# Mutating a nanobody against a thermostable hemolysin-like protein

The starting design is a nanobody that sits against a thermostable hemolysin-like protein using all three CDRs and part of its framework.

Target sequence: MTYQLIDLNHPQRHAVERFICERYWVHFNACLNHLPPRLIAVFEGTQIVAACGMQLAEEAPLFSEYYLNQPLEQPRHKLAEVGSMAVLSGNYLQILFVAIHQAAHDLQRQYLLFTVTRFLQLKLKRLGIQAQALAPAHEQALPESLQNLWGSYYQQQPQVFMAAVQQRWGRNPVACAPRRAAVRQVTMNQVPVSQTKVAI

Starting nanobody: QVQLQESGGGLVQAGGSLRLSCAASGTDIRTNDMGWYRQAPGKQREWVAGILPNDITTYADFVKGRFTISRDNAKNTVFLQMNSLKPEDTAVYYCNREFSRGKQESQPWGKGTQVTVSS

Structure prediction before any mutation:
């Protein structure tokens, strides 16, 4: 299995977006309409088996910051947010976390911010991933334009967590497949940053 | 239609201050997060600061406490107070909304306001 970084120009971008959006619809009846310009996708052969979004904190405010009562203290160039996590089945969840960790390391991140349901909170604990709870994630913290899109998601008691990238995550390595699509710098001239985030 | 008009730029010596304004129409800044961005010649536009509906503010690392974002809801206006300006802050500054739903009509960027900091 390999993972790939999927920017807006990647040939698989649409397929990865569809994979994430279909899973959110099936599990939550959530209607996602934007994803961040950078995605992570895990492939088994040609099959997408897991995916998520990753937002670098120096490029935009993070979606999970809506839920916080105070600004984050971490340097933004060392911080990324992970969201919109989707798997083909539950047995790919650990591989997704390993891929997230490797991608964060390759992107020189020291901290990951993420908002996860109670189910995923328990899975992180079982996998030995140490994360600090920062705040509950209430839908009322979102601006009105972003409310009522999430189906049953907020019934799953999501919370915002912070984890350090330097700790080990899982035992099975997931290699990044060679990718010639450079991390395309998402610019305000070409892609509005505010329109690229809907998940979590 | 959303329209954003930036003002308040100018020429200032290093260590000086400027206050930028962003007058908004066609959108309610109370219920949307707003942000400031900048673009220097030959560089890509970069995020500077944001203000969320609950008035929590966020800043890029290079700000290091020198800039303060704020808003006046009665005037539907967002501000950027810039203190301790450095020559590397020289850029055209833009305001825009941070997050929006789906494929709603895109928010055009304004013309921006030029900030020039001489050494």

Numbering is sequential along each chain, not an antibody scheme. The structures are computed, and every statement about binding rests on a prediction rather than a measurement.

The binder's Asp33 (CDR1) hydrogen-bonds to target Tyr66, which Leu52 and Pro53 (CDR2) also touch. Framework Trp47 lies against target Ala60, Pro61 and Arg76, while framework Asp61 hydrogen-bonds to target Arg76 and His77. In CDR3, Glu98 meets target Pro61 and the Gly102 backbone bonds to target His34.

All mutations are in the binder. Each candidate is compared with the parent sequence, the best design up to that point.

## Thr58→Val

Thr58 in CDR2 only grazes target Pro61, Glu65 and Arg76. Valine here appears to boost predicted binding and is carried forward.

It settles against target Pro61, and binder Asn32 gains a hydrogen bond to target Ser145. Trading a hydroxyl for a methyl probably suits the nonpolar proline ring.

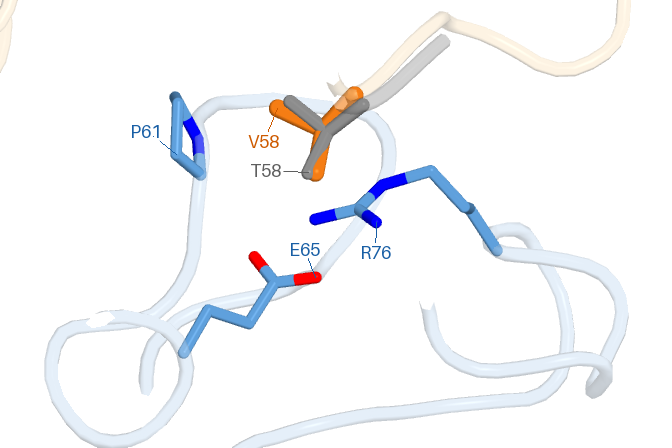
Thr58→Val near target Pro61, Glu65 and Arg76, with the old side chain gray, the new one orange and target residues blue. Each close-up shows one of several predicted models, with close polar atoms joined by dashes; the description keeps to bonds found in a majority of the models.

## Arg101→Ile

Arg101 in CDR3 bonds to the target's His34 backbone and touches its Phe63. Isoleucine leaves the modelled hold about as it was, so the parent sequence stays.

The Phe63 contact survives, but the His34 bond goes, along with bonds from binder Thr31, Asn32 and Asn54. The contacts don't explain why this costs so little.

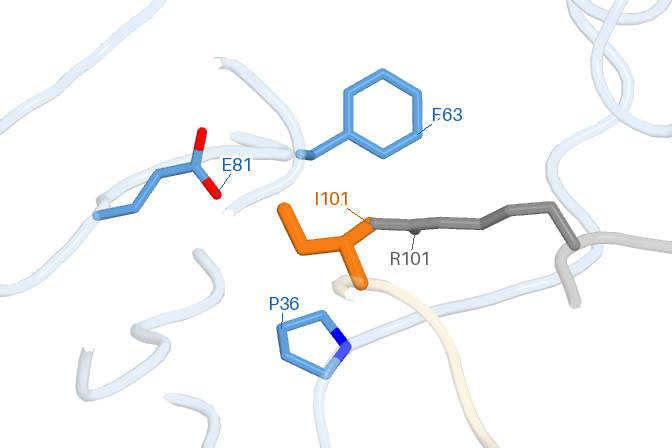
Arg101→Ile with target Pro36, Phe63 and Glu81, the old binder laid onto the new pose.

## Ile56→Arg/Gly102→Leu/Lys103→Gly

Ile56 in CDR2 rests on target Asn69, Gln70 and Pro71. In CDR3, Gly102 has no steady contact in this parent, and Lys103 skims target Asn33. The variant is predicted to bind more strongly and becomes the parent sequence.

The pose shifts. Arg56 hydrogen-bonds to the backbone of target Glu65, Leu68 and Gln70, as suits a long hydrogen-bond donor. Leu102 lies against target Asn33 and bonds to it backbone to backbone, while Gly103 makes no lasting contact. Bonds from binder Thr31, Asn32 and Asn54 are lost. No single mutation can take the credit.

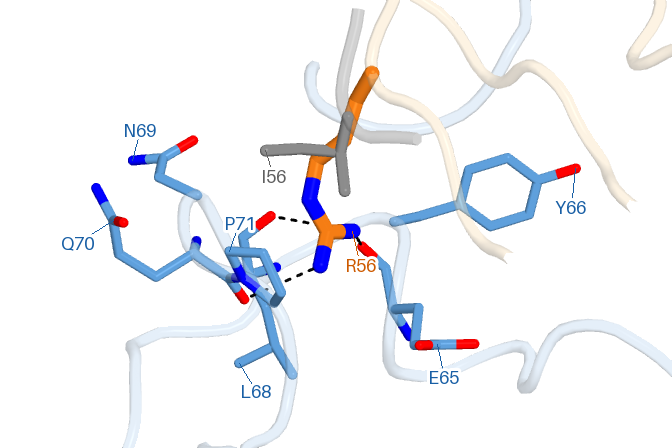
Ile56→Arg with target Glu65, Tyr66 and Leu68 through Pro71.

## Arg101→Gly

Arg101 now just brushes target Asn33. Applied to the parent sequence, glycine strongly disfavors binding in the model and is dropped.

Gly101 hardly reaches target Asn33 and His34. Binder Leu102 picks up target Cys21, but Arg56 loses its bond to the target's Glu65 backbone. Added flexibility in CDR3 may matter more than any direct contact.

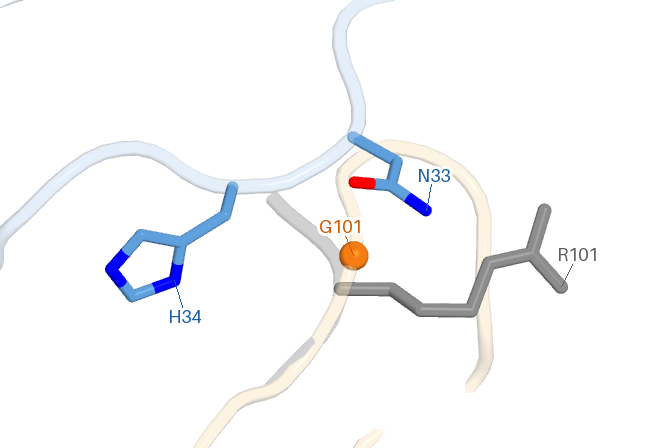
Arg101→Gly beside target Asn33 and His34.

## Arg101→Phe

The same lightly engaged arginine becomes an aromatic residue. The expected effect on affinity is strongly detrimental, and arginine stays.

Phe101 only grazes target Leu32 and His34, the pose shifts, and binder Leu102 stops resting on target Asn33. Bulk alone evidently isn't enough. Since isoleucine was tolerated in an earlier parent, the position may be sensitive to shape and loop context more than charge.

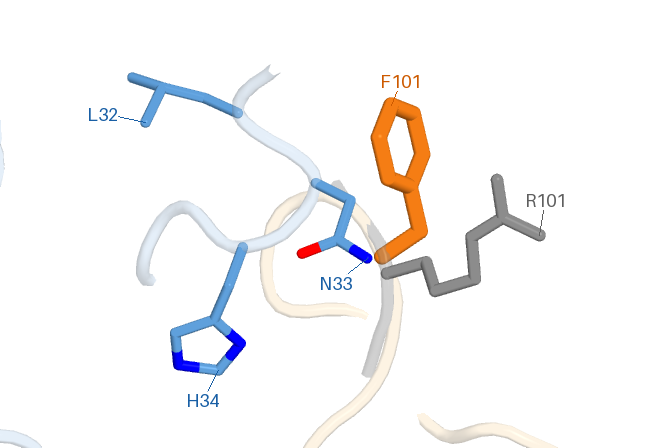
Arg101→Phe near target Leu32, Asn33 and His34.

## Ser100→Arg

Ser100 in CDR3 bonds to target His34 through its backbone. The computed effect of arginine on binding is positive, and it joins the parent sequence.

Arg100 reaches target Leu8 and forms a salt bridge with Glu17, though the target's like-charged Arg13 is close. Binder Leu102 also gains contact with target His34. The longer reach and the charge pairing plausibly outweigh the repulsion.

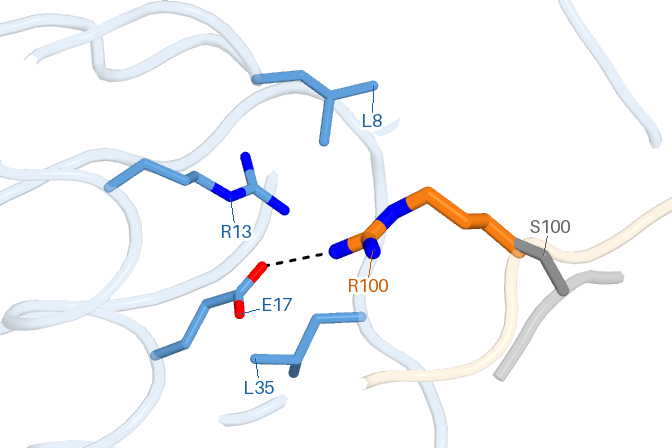
Ser100→Arg with target Leu8, Arg13, Glu17 and Leu35.

## Arg101→Gly, alongside Arg100

In the new parent, Arg101 hydrogen-bonds to target Ser145. Glycine appears to compromise predicted binding and is not kept.

It makes only glancing contact with target Asn33, His34 and Leu35. Binder Phe99 loses target Phe63 and Tyr66, and Leu52 loses target Glu65. Losses this widespread again suggest that residue 101 helps position its loop.

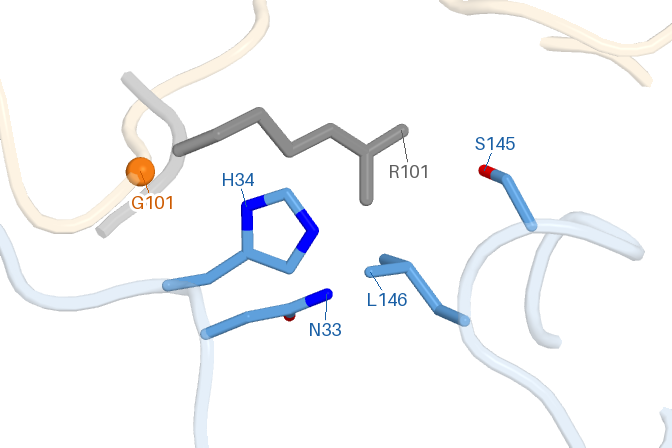
Arg101→Gly with target Asn33, His34, Ser145 and Leu146.

## Leu102→Ile

Leu102 covers target Asn33, His34 and Leu35, with a backbone bond to Asn33. The modelled grip is essentially unchanged with isoleucine, so leucine remains.

Ile102 reproduces those contacts, and the binder's Thr31 backbone gains a bond to target Ser145. Where the side chain branches seems unimportant here.

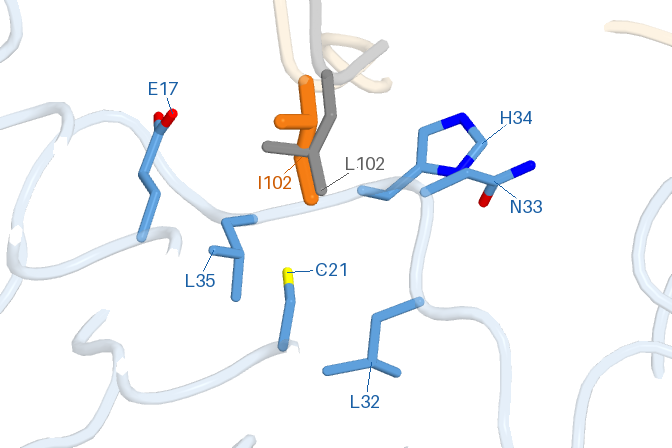
Leu102→Ile with target Glu17, Cys21 and Leu32 through Leu35.

## Pro53→Ala

Pro53 in CDR2 sits against target Tyr66 and Pro143. The alanine variant is expected to bind more strongly than the parent sequence and replaces it.

Ala53 keeps only Pro143, and binder Asp33 no longer leans on Tyr66. However, neighboring Asn54 now touches Tyr66 and bonds to the backbone of target Tyr66 and Ala141. Removing the rigid ring probably lets the loop bring Asn54 into place.

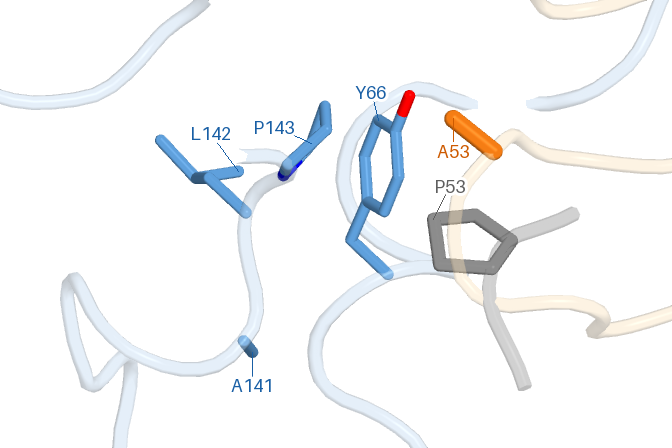
Pro53→Ala with target Tyr66, Ala141, Leu142 and Pro143.

## Leu52→Phe

Leu52 in CDR2 contacts target Pro61, Glu65 and Tyr66. Phenylalanine is roughly binding-neutral in the model and is not adopted.

It covers the same residues. Binder Asp33 and Ala53 gain contacts with Tyr66, while Asn54 loses its bond there and Leu102 loses contact with target Glu17. The ring seems to fit, with gains and losses cancelling.

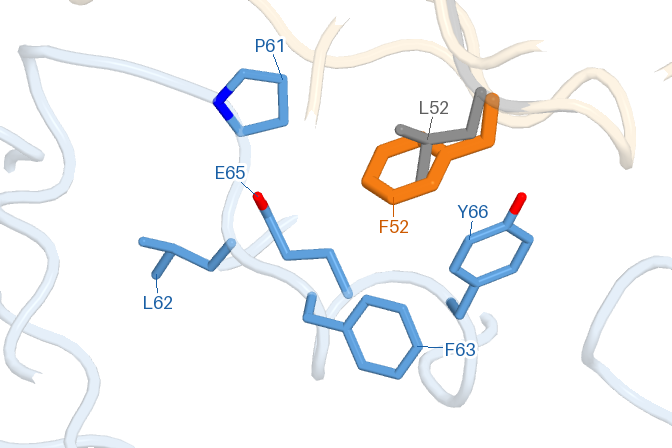
Leu52→Phe with target Pro61, Leu62, Phe63, Glu65 and Tyr66.

## Asn54→Asp

Asn54 in CDR2 touches target Tyr66 and bonds to the backbone of Tyr66 and Ala141. Aspartate is predicted to be very detrimental to affinity, so asparagine stays.

Asp54 is left with faint contact to both residues. The likely reason is that an amide can donate hydrogen bonds to backbone carbonyls, whereas a similarly sized carboxylate cannot and is costly to bury.

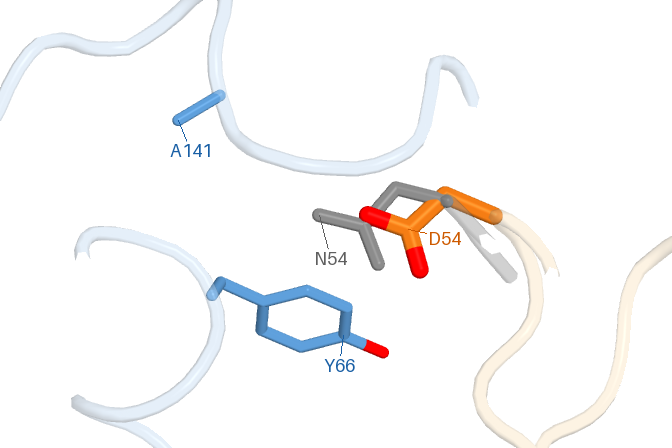
Asn54→Asp beside target Tyr66 and Ala141.

## Asn54→Gln

The asparagine bridging target Tyr66 and Ala141 is lengthened by a methylene. The computed effect on binding is about neutral, and the parent sequence stands.

Gln54 bonds to the target's Gln140 backbone instead, while binder Asp33 and Ala53 close onto Tyr66. This supports the idea that the amide matters more than its exact partner.

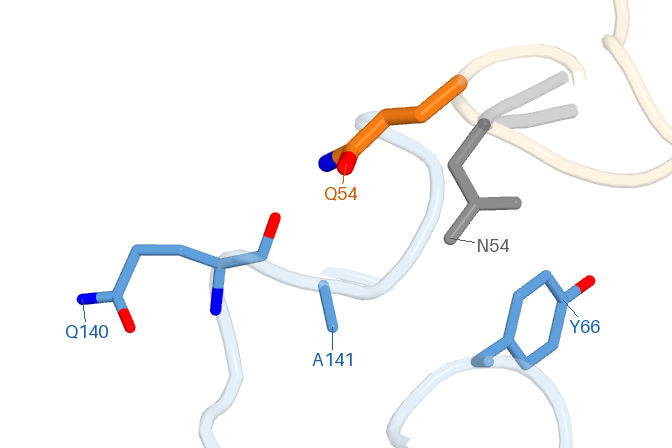
Asn54→Gln with target Tyr66, Gln140 and Ala141.

## Tyr59→Phe

Tyr59 in CDR2 has only marginal contact with target Arg76. Phenylalanine appears neutral for predicted binding and is not carried forward.

Phe59 is just as peripheral, so the hydroxyl probably contributes little to the interface.

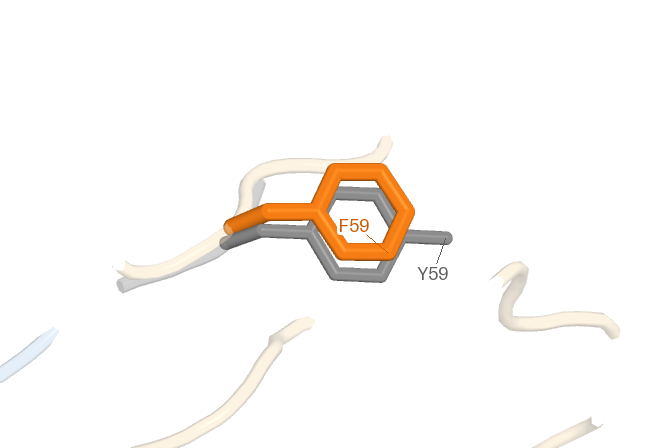
Tyr59→Phe, with no target residue close enough to be drawn.

## Leu102→Val

Leu102 here touches target Glu17, Asn33, His34 and Leu35, and retains its backbone bond to Asn33. Valine leaves the predicted hold much the same, and leucine is retained.

Val102 keeps these contacts and adds target Cys21, while binder Arg100 gains a backbone bond to target Leu35. Together with the isoleucine result, this suggests that various branched aliphatic side chains will serve.

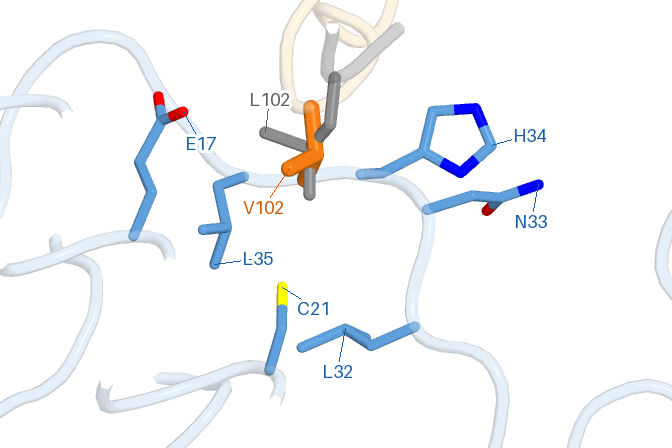
Leu102→Val with target Glu17, Cys21 and Leu32 through Leu35.

## Arg56→Tyr

Arg56 now rests on target Tyr66 and bonds to Asn69 and to the backbone of Tyr66 and Leu68. The tyrosine variant is modelled to bind about as strongly as the parent sequence, which stays.

Tyr56 lies along target Glu65, Leu68 and Gln70, bonding to Glu65 and the Gln70 backbone. Binder Val58 trades target Glu65 for Arg76. A long side chain that can hydrogen-bond seems sufficient, even without a positive charge.

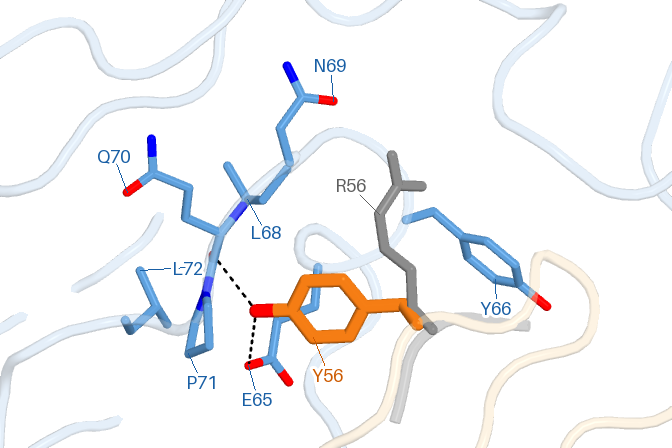
Arg56→Tyr with target Glu65, Tyr66 and Leu68 through Leu72.

## Val58→Phe/Phe99→Val/Arg100→Leu

Val58 touches target Pro61 and Glu65. In CDR3, Phe99 nestles among target His34, Pro61, Leu62 and Phe63, while Arg100 in this parent contacts only target Leu8. Together the mutations heavily disfavor predicted binding and are discarded.

Phe58 adds target Arg76, but Val99 has no stable contact and Leu100 merely skims target Gln55. The pose shifts, binder Leu52 loses target Glu65, and Asn54 loses its backbone bonds. Removing the ring at 99 is a plausible cause, though it is not tested alone.

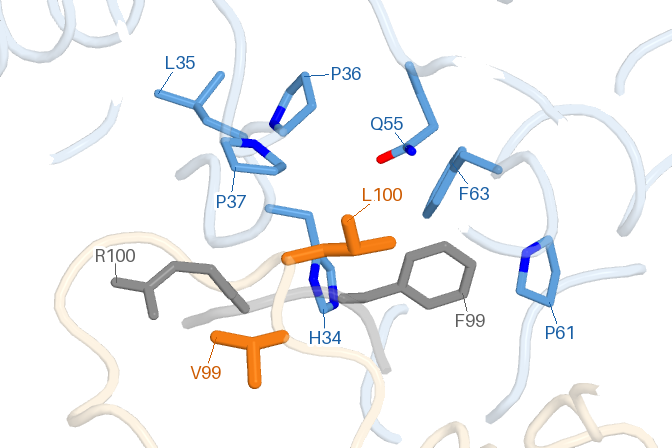
Arg100→Leu/Phe99→Val with target residues including His34, Gln55, Pro61 and Phe63.

## Thr31→Ser/Leu52→Val/Tyr59→Ile

Thr31 in CDR1 and Tyr59 lightly touch target Ser145 and Arg76, respectively, while Leu52 spans target Pro61, Glu65 and Tyr66. The expected effect on affinity is severely detrimental, so the parent sequence is unchanged.

The Ser31 backbone bonds to Ser145 and Ile59 stays peripheral, but Val52 reaches only Tyr66. Binder Asp33 moves against Tyr66, and Asn54 loses its hold on target Tyr66 and Ala141. Valine may be too short where leucine and phenylalanine both fit, but the other mutations could share the blame.

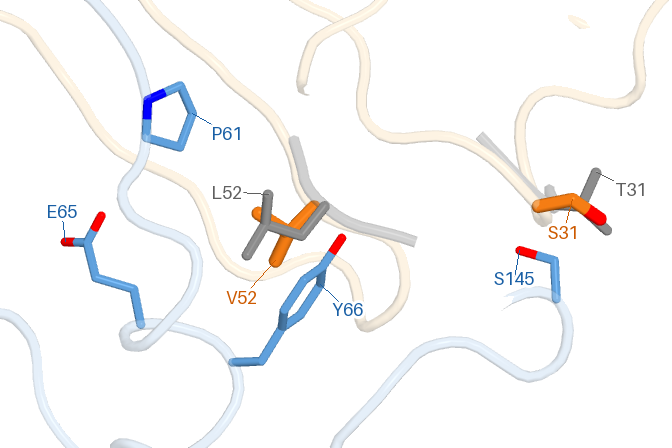
Leu52→Val/Thr31→Ser with target Pro61, Glu65, Tyr66 and Ser145.

## Asp33→Ile

The binder's Asp33 hydrogen-bonds to target Tyr66. Isoleucine has a negative effect on computed binding and is not kept.

Ile33 touches target Pro61 and Tyr66, but its side chain cannot hydrogen-bond. Binder Asn54 also loses its Tyr66 bond, and Phe99 loses target Pro61 and Leu62. The added nonpolar contact apparently fails to repay the lost bond and disturbed neighbors.

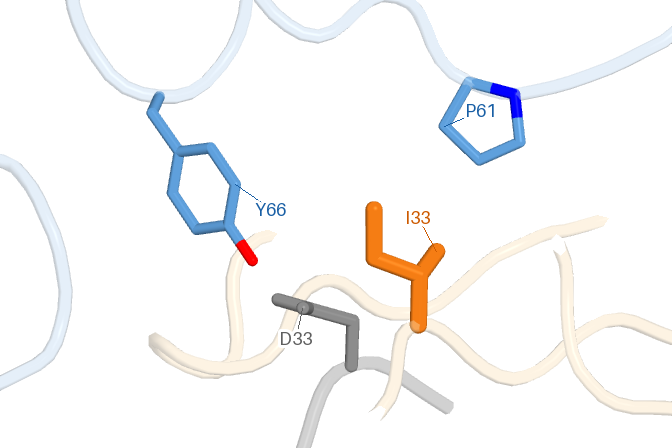
Asp33→Ile beside target Pro61 and Tyr66.

## The resulting design and what this target wants

The best design carries Pro53→Ala/Ile56→Arg/Thr58→Val/Ser100→Arg/Gly102→Leu/Lys103→Gly. It is predicted to bind far better than the start, with a confidently modelled interface.

Final nanobody: QVQLQESGGGLVQAGGSLRLSCAASGTDIRTNDMGWYRQAPGKQREWVAGILANDRTVYADFVKGRFTISRDNAKNTVFLQMNSLKPEDTAVYYCNREFRRLGQESQPWGKGTQVTVSS

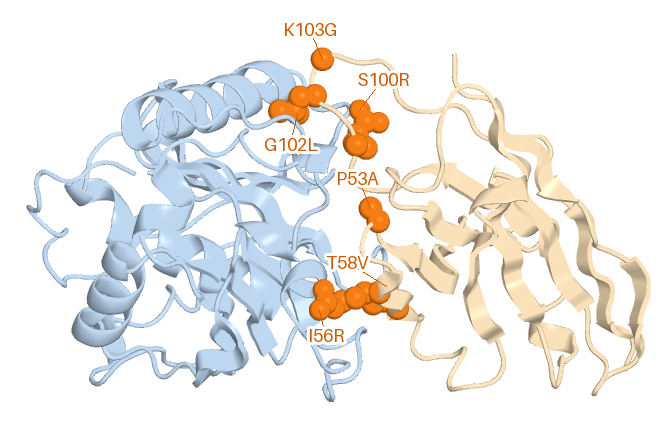
The whole final complex, with the target pale blue, the binder pale orange and side chains that differ from the start as orange spheres.

The predictions favor a binder that surrounds the target's Pro61–Tyr66 stretch with nonpolar side chains and hydrogen-bonds to the nearby backbone. On the binder, that means leucine or phenylalanine at 52, valine at 58 and probably the ring of Phe99. The polar side calls for Asp33 facing target Tyr66, an amide at 54 with alanine rather than proline before it, and arginine or tyrosine at 56. Framework Trp47 and Asp61 engage the target around Pro61 and Arg76 in both the starting and final models, but are never varied.

In CDR3, the predictions favor arginine over serine at 100, although its salt bridge does not persist in the final model. Arg101 is worth keeping despite its sparse contacts, and leucine, isoleucine or valine at 102 suits target Asn33 through Leu35.

The predictions argue against aspartate at 54, isoleucine at 33, and glycine or phenylalanine at 101. Shrinking 52 or 99 also looks risky, though that evidence comes only from combined mutations.